Q: What are the starting sequences?

A: The target, a DprA winged helix domain-containing protein from a Spirochaetales bacterium, is: MELSGTSFPLGSKEARQAVRLVKILKGAKLTTGALGLALECDEATLLPQLIDLELNGVVEYKKGEGWQLRQELSC

The binder, an antibody Fv, starts as: VH: EVQLQESGPGLVKPSETLSLTCTVSGDSVSSHDWNWIRQPPGRALEWMGYIASSGNTYYSLSLRSRITISRDTSKNQYSLRLSSVTAADTAMYYCALLNAVLGTLQYWGQGTTVTVSS VL: DIVLTQSPSSLSASVGDRVTITCRASESVDDGGNNRLHWFQQKPGKAPKLLIYLADLLRSGVPSRFSGSGSGTDFTLTISSLQPEDFATYYCQQFWDNAVTFGQGTKLEIK

Here is the predicted structure of the unmutated complex.
Amino acid sequence: MELSGTSFPLGSKEARQAVRLVKILKGAKLTTGALGLALECDEATLLPQLIDLELNGVVEYKKGEGWQLRQELSC
Amino acid sequence: EVQLQESGPGLVKPSETLSLTCTVSGDSVSSHDWNWIRQPPGRALEWMGYIASSGNTYYSLSLRSRITISRDTSKNQYSLRLSSVTAADTAMYYCALLNAVLGTLQYWGQGTTVTVSS
Amino acid sequence: DIVLTQSPSSLSASVGDRVTITCRASESVDDGGNNRLHWFQQKPGKAPKLLIYLADLLRSGVPSRFSGSGSGTDFTLTISSLQPEDFATYYCQQFWDNAVTFGQGTKLEIK
């Protein structure tokens, strides 16, 4: 099990969901709706969890495409 | 919630065509990958094929010459036709949604039994 | 197509036992991000139910006594403390190159 990178308390259902979101997003770009269907979770419940991960630099949203894991920058 | 329900004749004569319909509710038949799976009595699950959201069809190698899967978007249904049936085609038939993000059959119908007999 | 071979084909165990069932794939089911191997429970006369997806993620509503592990070609389903309602046949499943395959099934009988 990987670290979630979430601000929600360890052991909370939000923190466990963050782990699933990160796992599903490995190598993928998915809309909030596609994530909701896969996780059997409505978008209104998922969106705060995705925003938390985005604010922590774990995921990013590409308008018109969806969510993906934030890639490391090479300079 | 996505729900699926199989319908069709429970008895089909040898050499004829088995025809089943799956009625979908809670999502559009134009979305996702819609599968048929069968299970002969006391035997393992056998994947038959699916129709993708694109309308493309993909069939198991063993059934490819006899199977057709199609959809009717106006009725939110998709269908199975299996030609030239024999007693070996006697089985429980299931429709199921493949979640392509996960790669797994997430939602299933309750199944319908088809017997091939004179 | 990828062939999935389950072991054992059947077993009997008592309530409270720890049970393991294995699934071996003829080719790796790791796509570089996830192991695309899933587990189903099927009770007589009913459609299969998804228990575990992506090798180790528990579906919502599935009891925590169920767990999955493995990578590449070798996978395990574990029931940590067997309950009477766990009597069923278990299947592994994969989806690769537009084809679904199932393992041959493992029948679990409870003494």

Q: Where do they meet?

A: On the target's helical residues Arg20, Lys23, Ile24, Leu37, Ala38 and Leu39, and nearby loop residues including Lys26, Leu30 and Glu40. Binder residues carry H: or L: for the heavy or light chain, numbered sequentially along each; target residues have no prefix. All structures and outcomes here are computed, not measured. Each round edits the template, the best design so far, and is compared with it.

Q: What does the first round, H:Tyr107Lys with L:Leu57Trp, do?

A: The predicted effect is strongly negative. In the template, H:Tyr107 in CDR-H3 hydrogen-bonds to Glu40, while L:Leu57 in CDR-L2 rests against Arg20 and Lys23. The variant has no reliable pose, and this round cannot apportion blame.

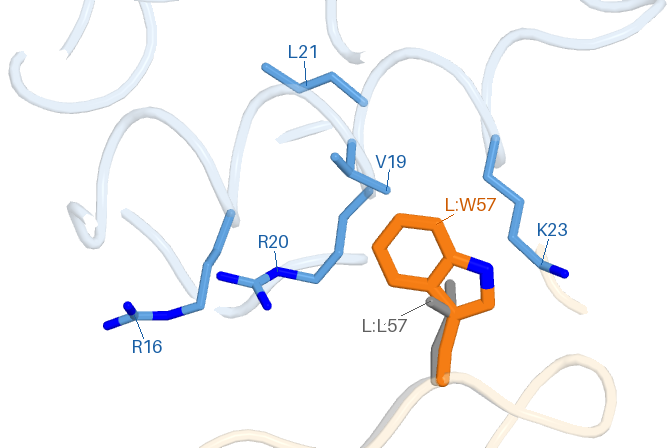
L:Leu57Trp overlaid on the template's pose near Arg20 and Lys23, with the old side chain gray, the new orange and target residues blue. Throughout, dashed lines are the polar contacts of just the one model drawn; the discussion ignores those that don't recur across predictions.

Q: What about H:Gln106His with L:Asn34Pro?

A: They come out far behind in the prediction. H:Gln106 in CDR-H3 hydrogen-bonds to the backbone of Leu37 and Ala38, and L:Asn34 in CDR-L1 to that of Lys23. Both amides disappear, and proline cannot donate a hydrogen bond. Either edit might explain why the variant cannot be placed confidently.

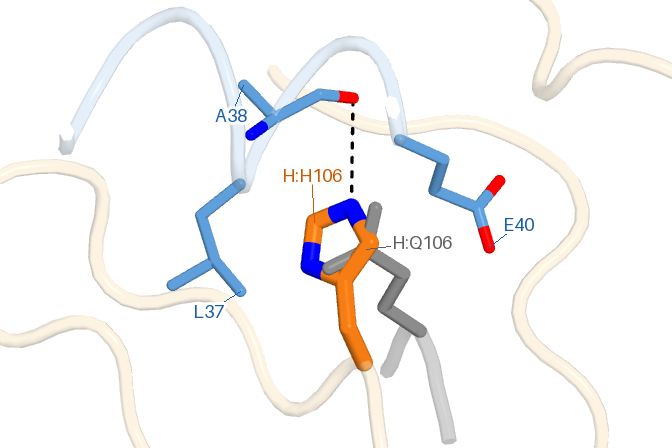
H:Gln106His beside Leu37, Ala38 and Glu40.

Q: And H:Asn99Leu, in CDR-H3?

A: Its predicted effect is negative. Asparagine only grazes Leu37 and Ala38, yet leucine leaves the pose uncertain. Such light contact does not explain the loss.

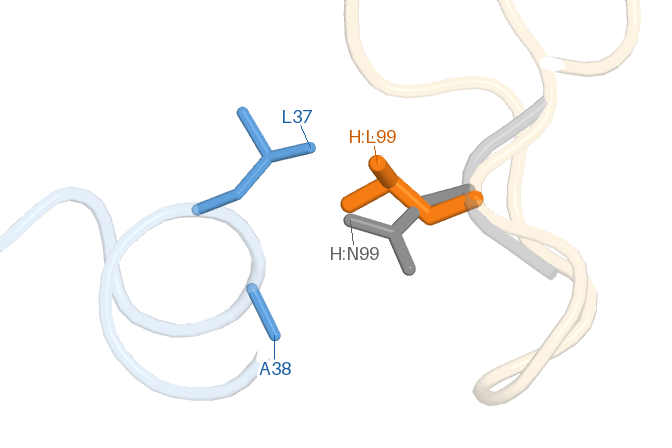
H:Asn99Leu overlaid on the template's pose near Leu37 and Ala38.

Q: How does L:Leu57Tyr fare?

A: It comes out far behind, with no dependable predicted pose. Leucine lies against Arg20 and Lys23, whose long side chains have nonpolar stems; a rigid ring may fit there poorly.

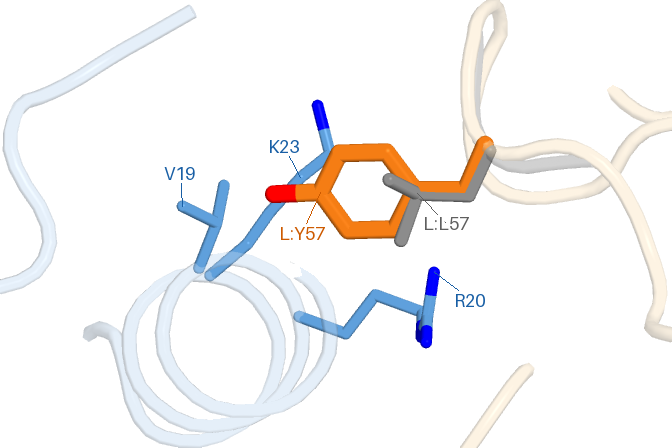
L:Leu57Tyr overlaid on the template's pose near Val19, Arg20 and Lys23.

Q: What happens with L:Arg59Phe, in CDR-L2?

A: The predicted effect is negative. Arginine forms a salt bridge with Glu40, which uncharged phenylalanine cannot do. That probably contributes to the variant's uncertain placement.

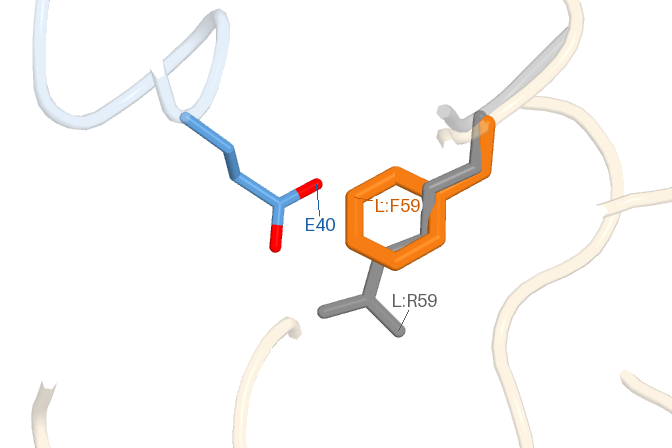
L:Arg59Phe overlaid on the template's pose near Glu40.

Q: And L:Tyr53Ile with L:Leu57Gly?

A: The pair falls far behind in the prediction. Framework residue L:Tyr53 brushes Arg20, Ile24 and Leu39, and glycine removes the side chain that covers Arg20 and Lys23. No convincing pose emerges, though neither edit can be singled out.

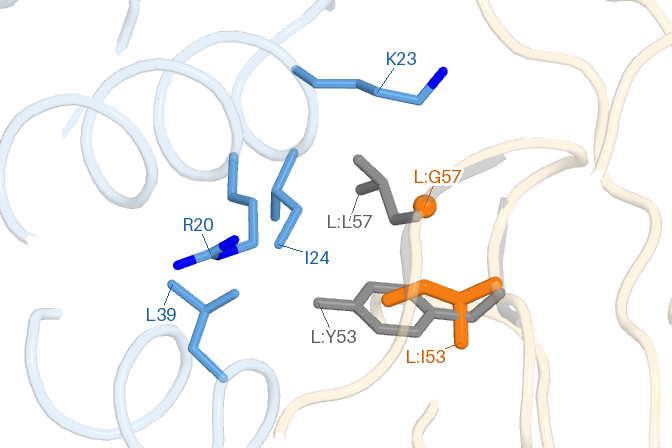
L:Tyr53Ile and L:Leu57Gly overlaid on the template's pose near Arg20, Lys23, Ile24 and Leu39.

Q: What does H:Tyr107Lys do alone?

A: It has a large negative predicted effect. Lysine could in principle replace tyrosine's hydrogen bond to Glu40 with a salt bridge, but the variant finds no reliable pose. The ring may matter more than charge pairing.

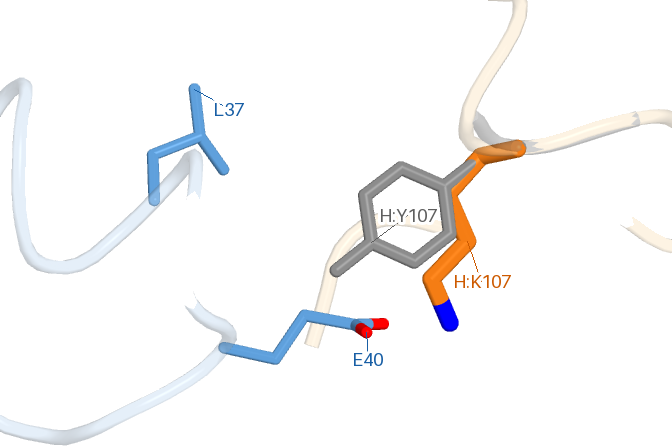
H:Tyr107Lys overlaid on the template's pose near Leu37 and Glu40.

Q: How about H:Gln106Met with L:Leu54Tyr?

A: Together they come out far behind in the prediction, with uncertain placement. Methionine cannot reproduce glutamine's hydrogen bonds to Leu37 and Ala38. L:Leu54 in CDR-L2 bonds to Lys23 through its own backbone, which a bulkier side chain might shift. Either could be responsible.

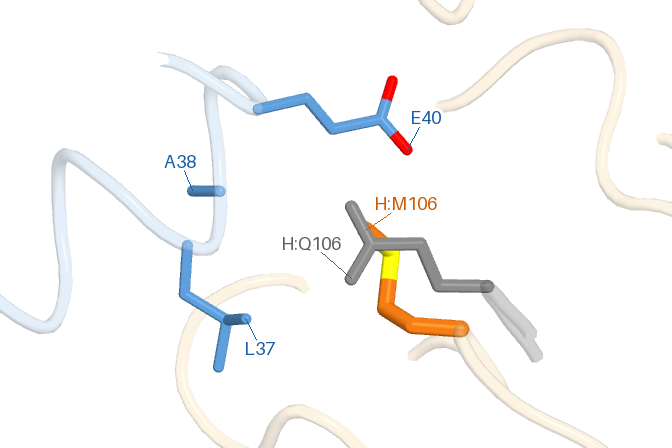
H:Gln106Met beside Leu37, Ala38 and Glu40.

Q: And H:Leu102Lys, in CDR-H3?

A: The predicted effect is strongly negative. Leucine nestles against Ile24 and Ala38, whereas lysine gives no trustworthy pose. This nonpolar patch probably cannot accommodate a charge.

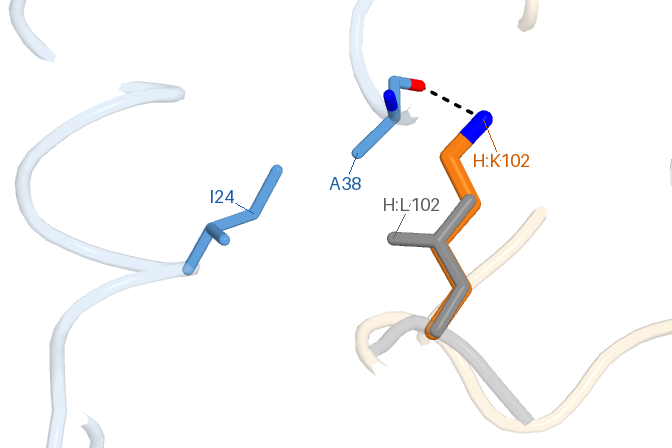
H:Leu102Lys beside Ile24 and Ala38.

Q: What comes of H:Tyr107Phe with L:Gly33Gln?

A: They come out ahead in the prediction and enter the template. Phenylalanine gives up the hydrogen bond to Glu40 and instead lies against Leu37 and Glu40. In CDR-L1, glycine only skims Lys26, while glutamine contacts Lys26 and Gly27. Added packing at either place could explain the gain.

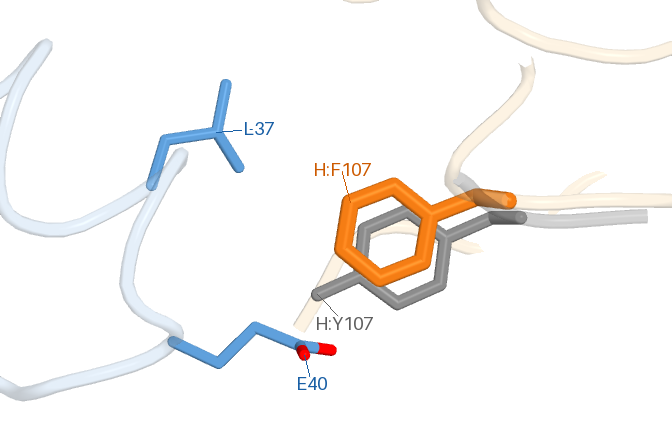
H:Tyr107Phe beside Leu37 and Glu40.

Q: What about H:Ala100Lys, in CDR-H3?

A: Its predicted effect is positive, so it joins the template. Neither alanine nor lysine touches the target consistently, so the contacts leave this gain unexplained.

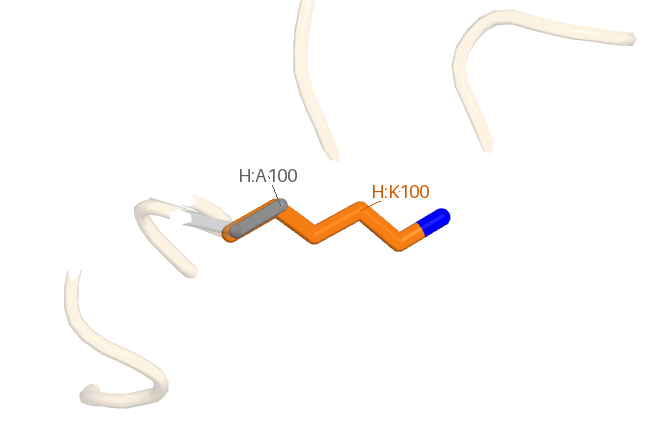
H:Ala100Lys, with no target residue close enough to draw.

Q: How does H:Leu102Gln fare?

A: Far behind in the prediction. Leucine's packing against Ile24 and Ala38 gives way to an uncertain pose. Since neutral glutamine suffers as lysine does, the patch seems to disfavor polarity generally.

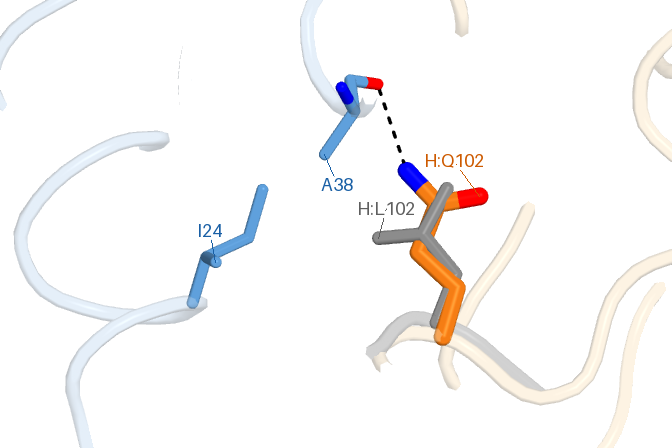
H:Leu102Gln beside Ile24 and Ala38.

Q: And L:Gln33Val?

A: The predicted effect is large and negative. Valine still touches Lys26 and adds a hydrogen bond to it through the binder's backbone, but loses glutamine's contact with Gly27. A short, branched side chain may cover too little of this loop.

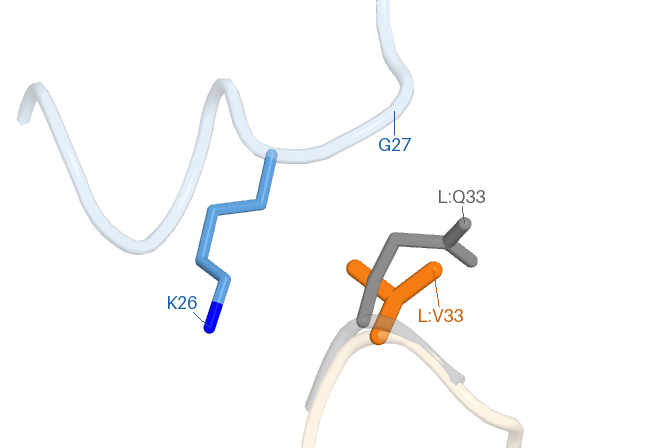
L:Gln33Val beside Lys26 and Gly27.

Q: What does the reversal H:Phe107Tyr do?

A: It comes out behind in the prediction. The hydrogen bond to Glu40 returns in place of packing against Leu37 and Glu40. This isolates a preference for phenylalanine, perhaps because the ring settles better without a hydroxyl to satisfy.

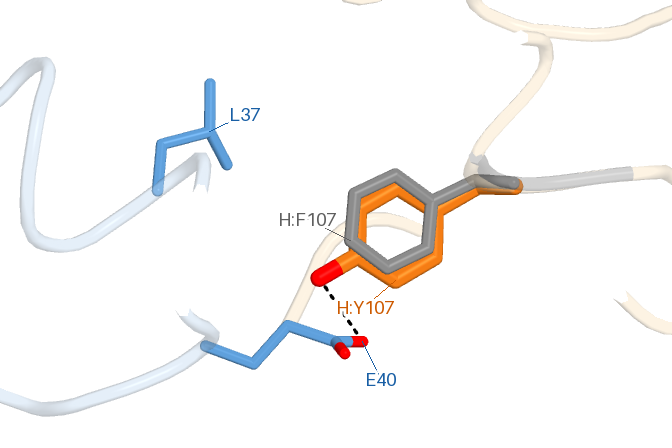
H:Phe107Tyr beside Leu37 and Glu40.

Q: And H:Gln106Arg with L:Gln33Trp?

A: Their predicted effect is strongly negative, and no pose is dependable. Longer, charged arginine may not preserve the bonds to the backbone of Leu37 and Ala38, or tryptophan may be too bulky against Lys26 and Gly27. The round cannot tell these apart.

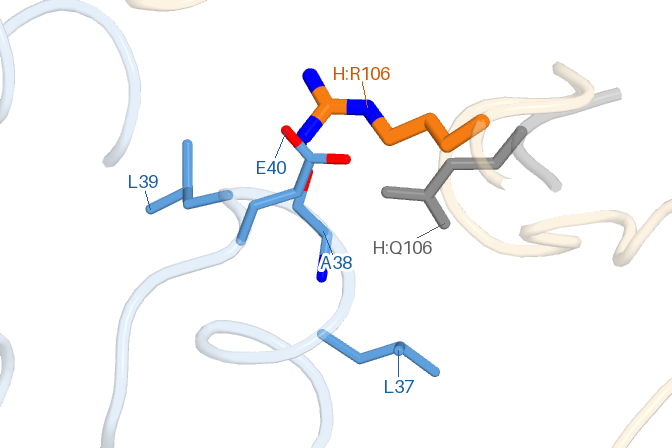
H:Gln106Arg beside Leu37, Ala38, Leu39 and Glu40.

Q: What about L:Ala55Asn, in CDR-L2?

A: The predicted effect is neutral, and the template keeps alanine. Neither residue makes lasting contact with the target, which fits the lack of change.

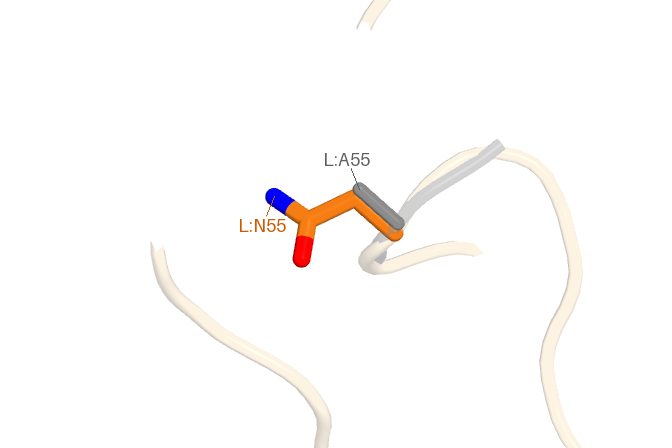
L:Ala55Asn, with no target residue close enough to draw.

Q: How does L:Gln33Tyr fare?

A: It comes out ahead in the prediction and is carried forward. Tyrosine touches Lys26 and Gly27, just as glutamine does. Its flat ring may cover them more fully, with the reach that valine lacks.

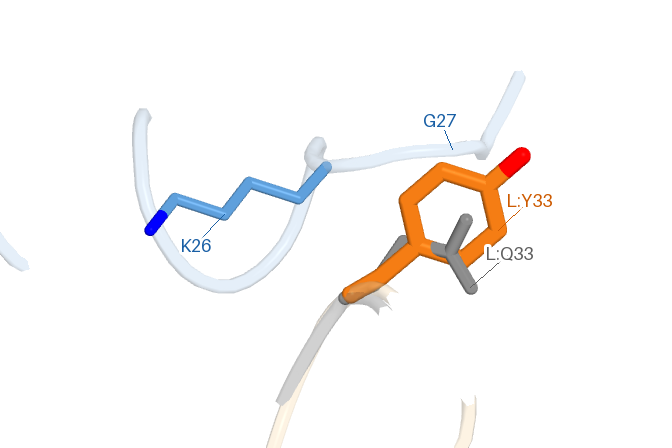
L:Gln33Tyr beside Lys26 and Gly27.

Q: And L:Arg59Lys?

A: The predicted effect is negative. The salt bridge with Glu40 survives, so charge alone does not account for the preference. Arginine's broader guanidinium group may engage the carboxylate better.

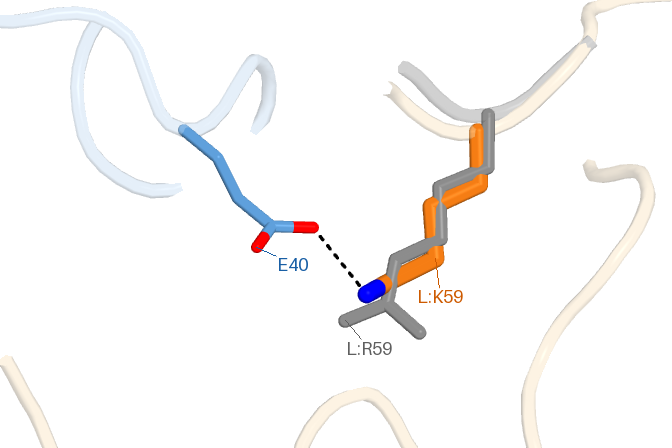
L:Arg59Lys beside Glu40.

Q: Which design is best overall?

A: The template carrying H:Ala100Lys, H:Tyr107Phe and L:Gly33Tyr. It comes out far ahead of the start in the prediction, though its modelled interface is only moderately confident.

Its sequence is: VH: EVQLQESGPGLVKPSETLSLTCTVSGDSVSSHDWNWIRQPPGRALEWMGYIASSGNTYYSLSLRSRITISRDTSKNQYSLRLSSVTAADTAMYYCALLNKVLGTLQFWGQGTTVTVSS VL: DIVLTQSPSSLSASVGDRVTITCRASESVDDGYNNRLHWFQQKPGKAPKLLIYLADLLRSGVPSRFSGSGSGTDFTLTISSLQPEDFATYYCQQFWDNAVTFGQGTKLEIK

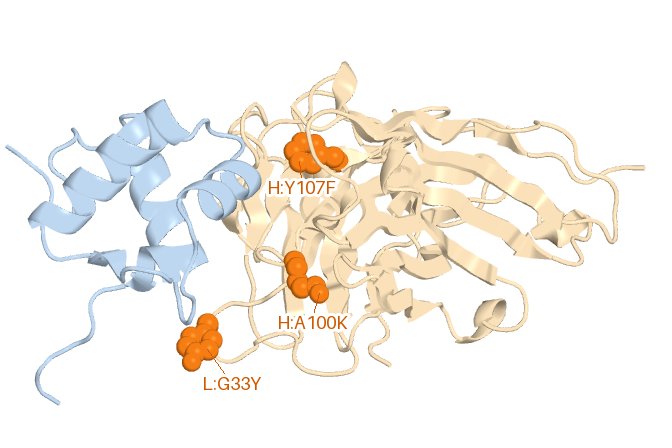
The final complex, with the target pale blue, the binder pale orange and side chains that differ from the start as orange spheres.

Q: What does this target want from a binder?

A: The predictions favor nonpolar packing from CDR-H3: H:Leu102 on Ile24 and Ala38, and H:Phe107 on Leu37 and Glu40. H:Val101 also covers Leu30. H:Gln106 supplies an amide for the backbone of Leu37 and Ala38, although its replacements all come paired with other edits.

On the light chain, they favor tyrosine at L:33 over Lys26 and Gly27, leucine at L:57 against Arg20 and Lys23, and arginine at L:59 opposite Glu40. L:Asn34, L:Leu54 and L:Asp56 hold Lys23, the aspartate through a salt bridge. H:Asn99 and H:Lys100 are also preferred, for reasons the contacts do not reveal.

The predictions disfavor polar or charged residues at H:102, lysine at H:107, valine at L:33, tyrosine at L:57, and phenylalanine or even lysine at L:59. At H:107 and L:33, the favored residues cover the target's surface, and come out ahead of alternatives that add a hydrogen bond.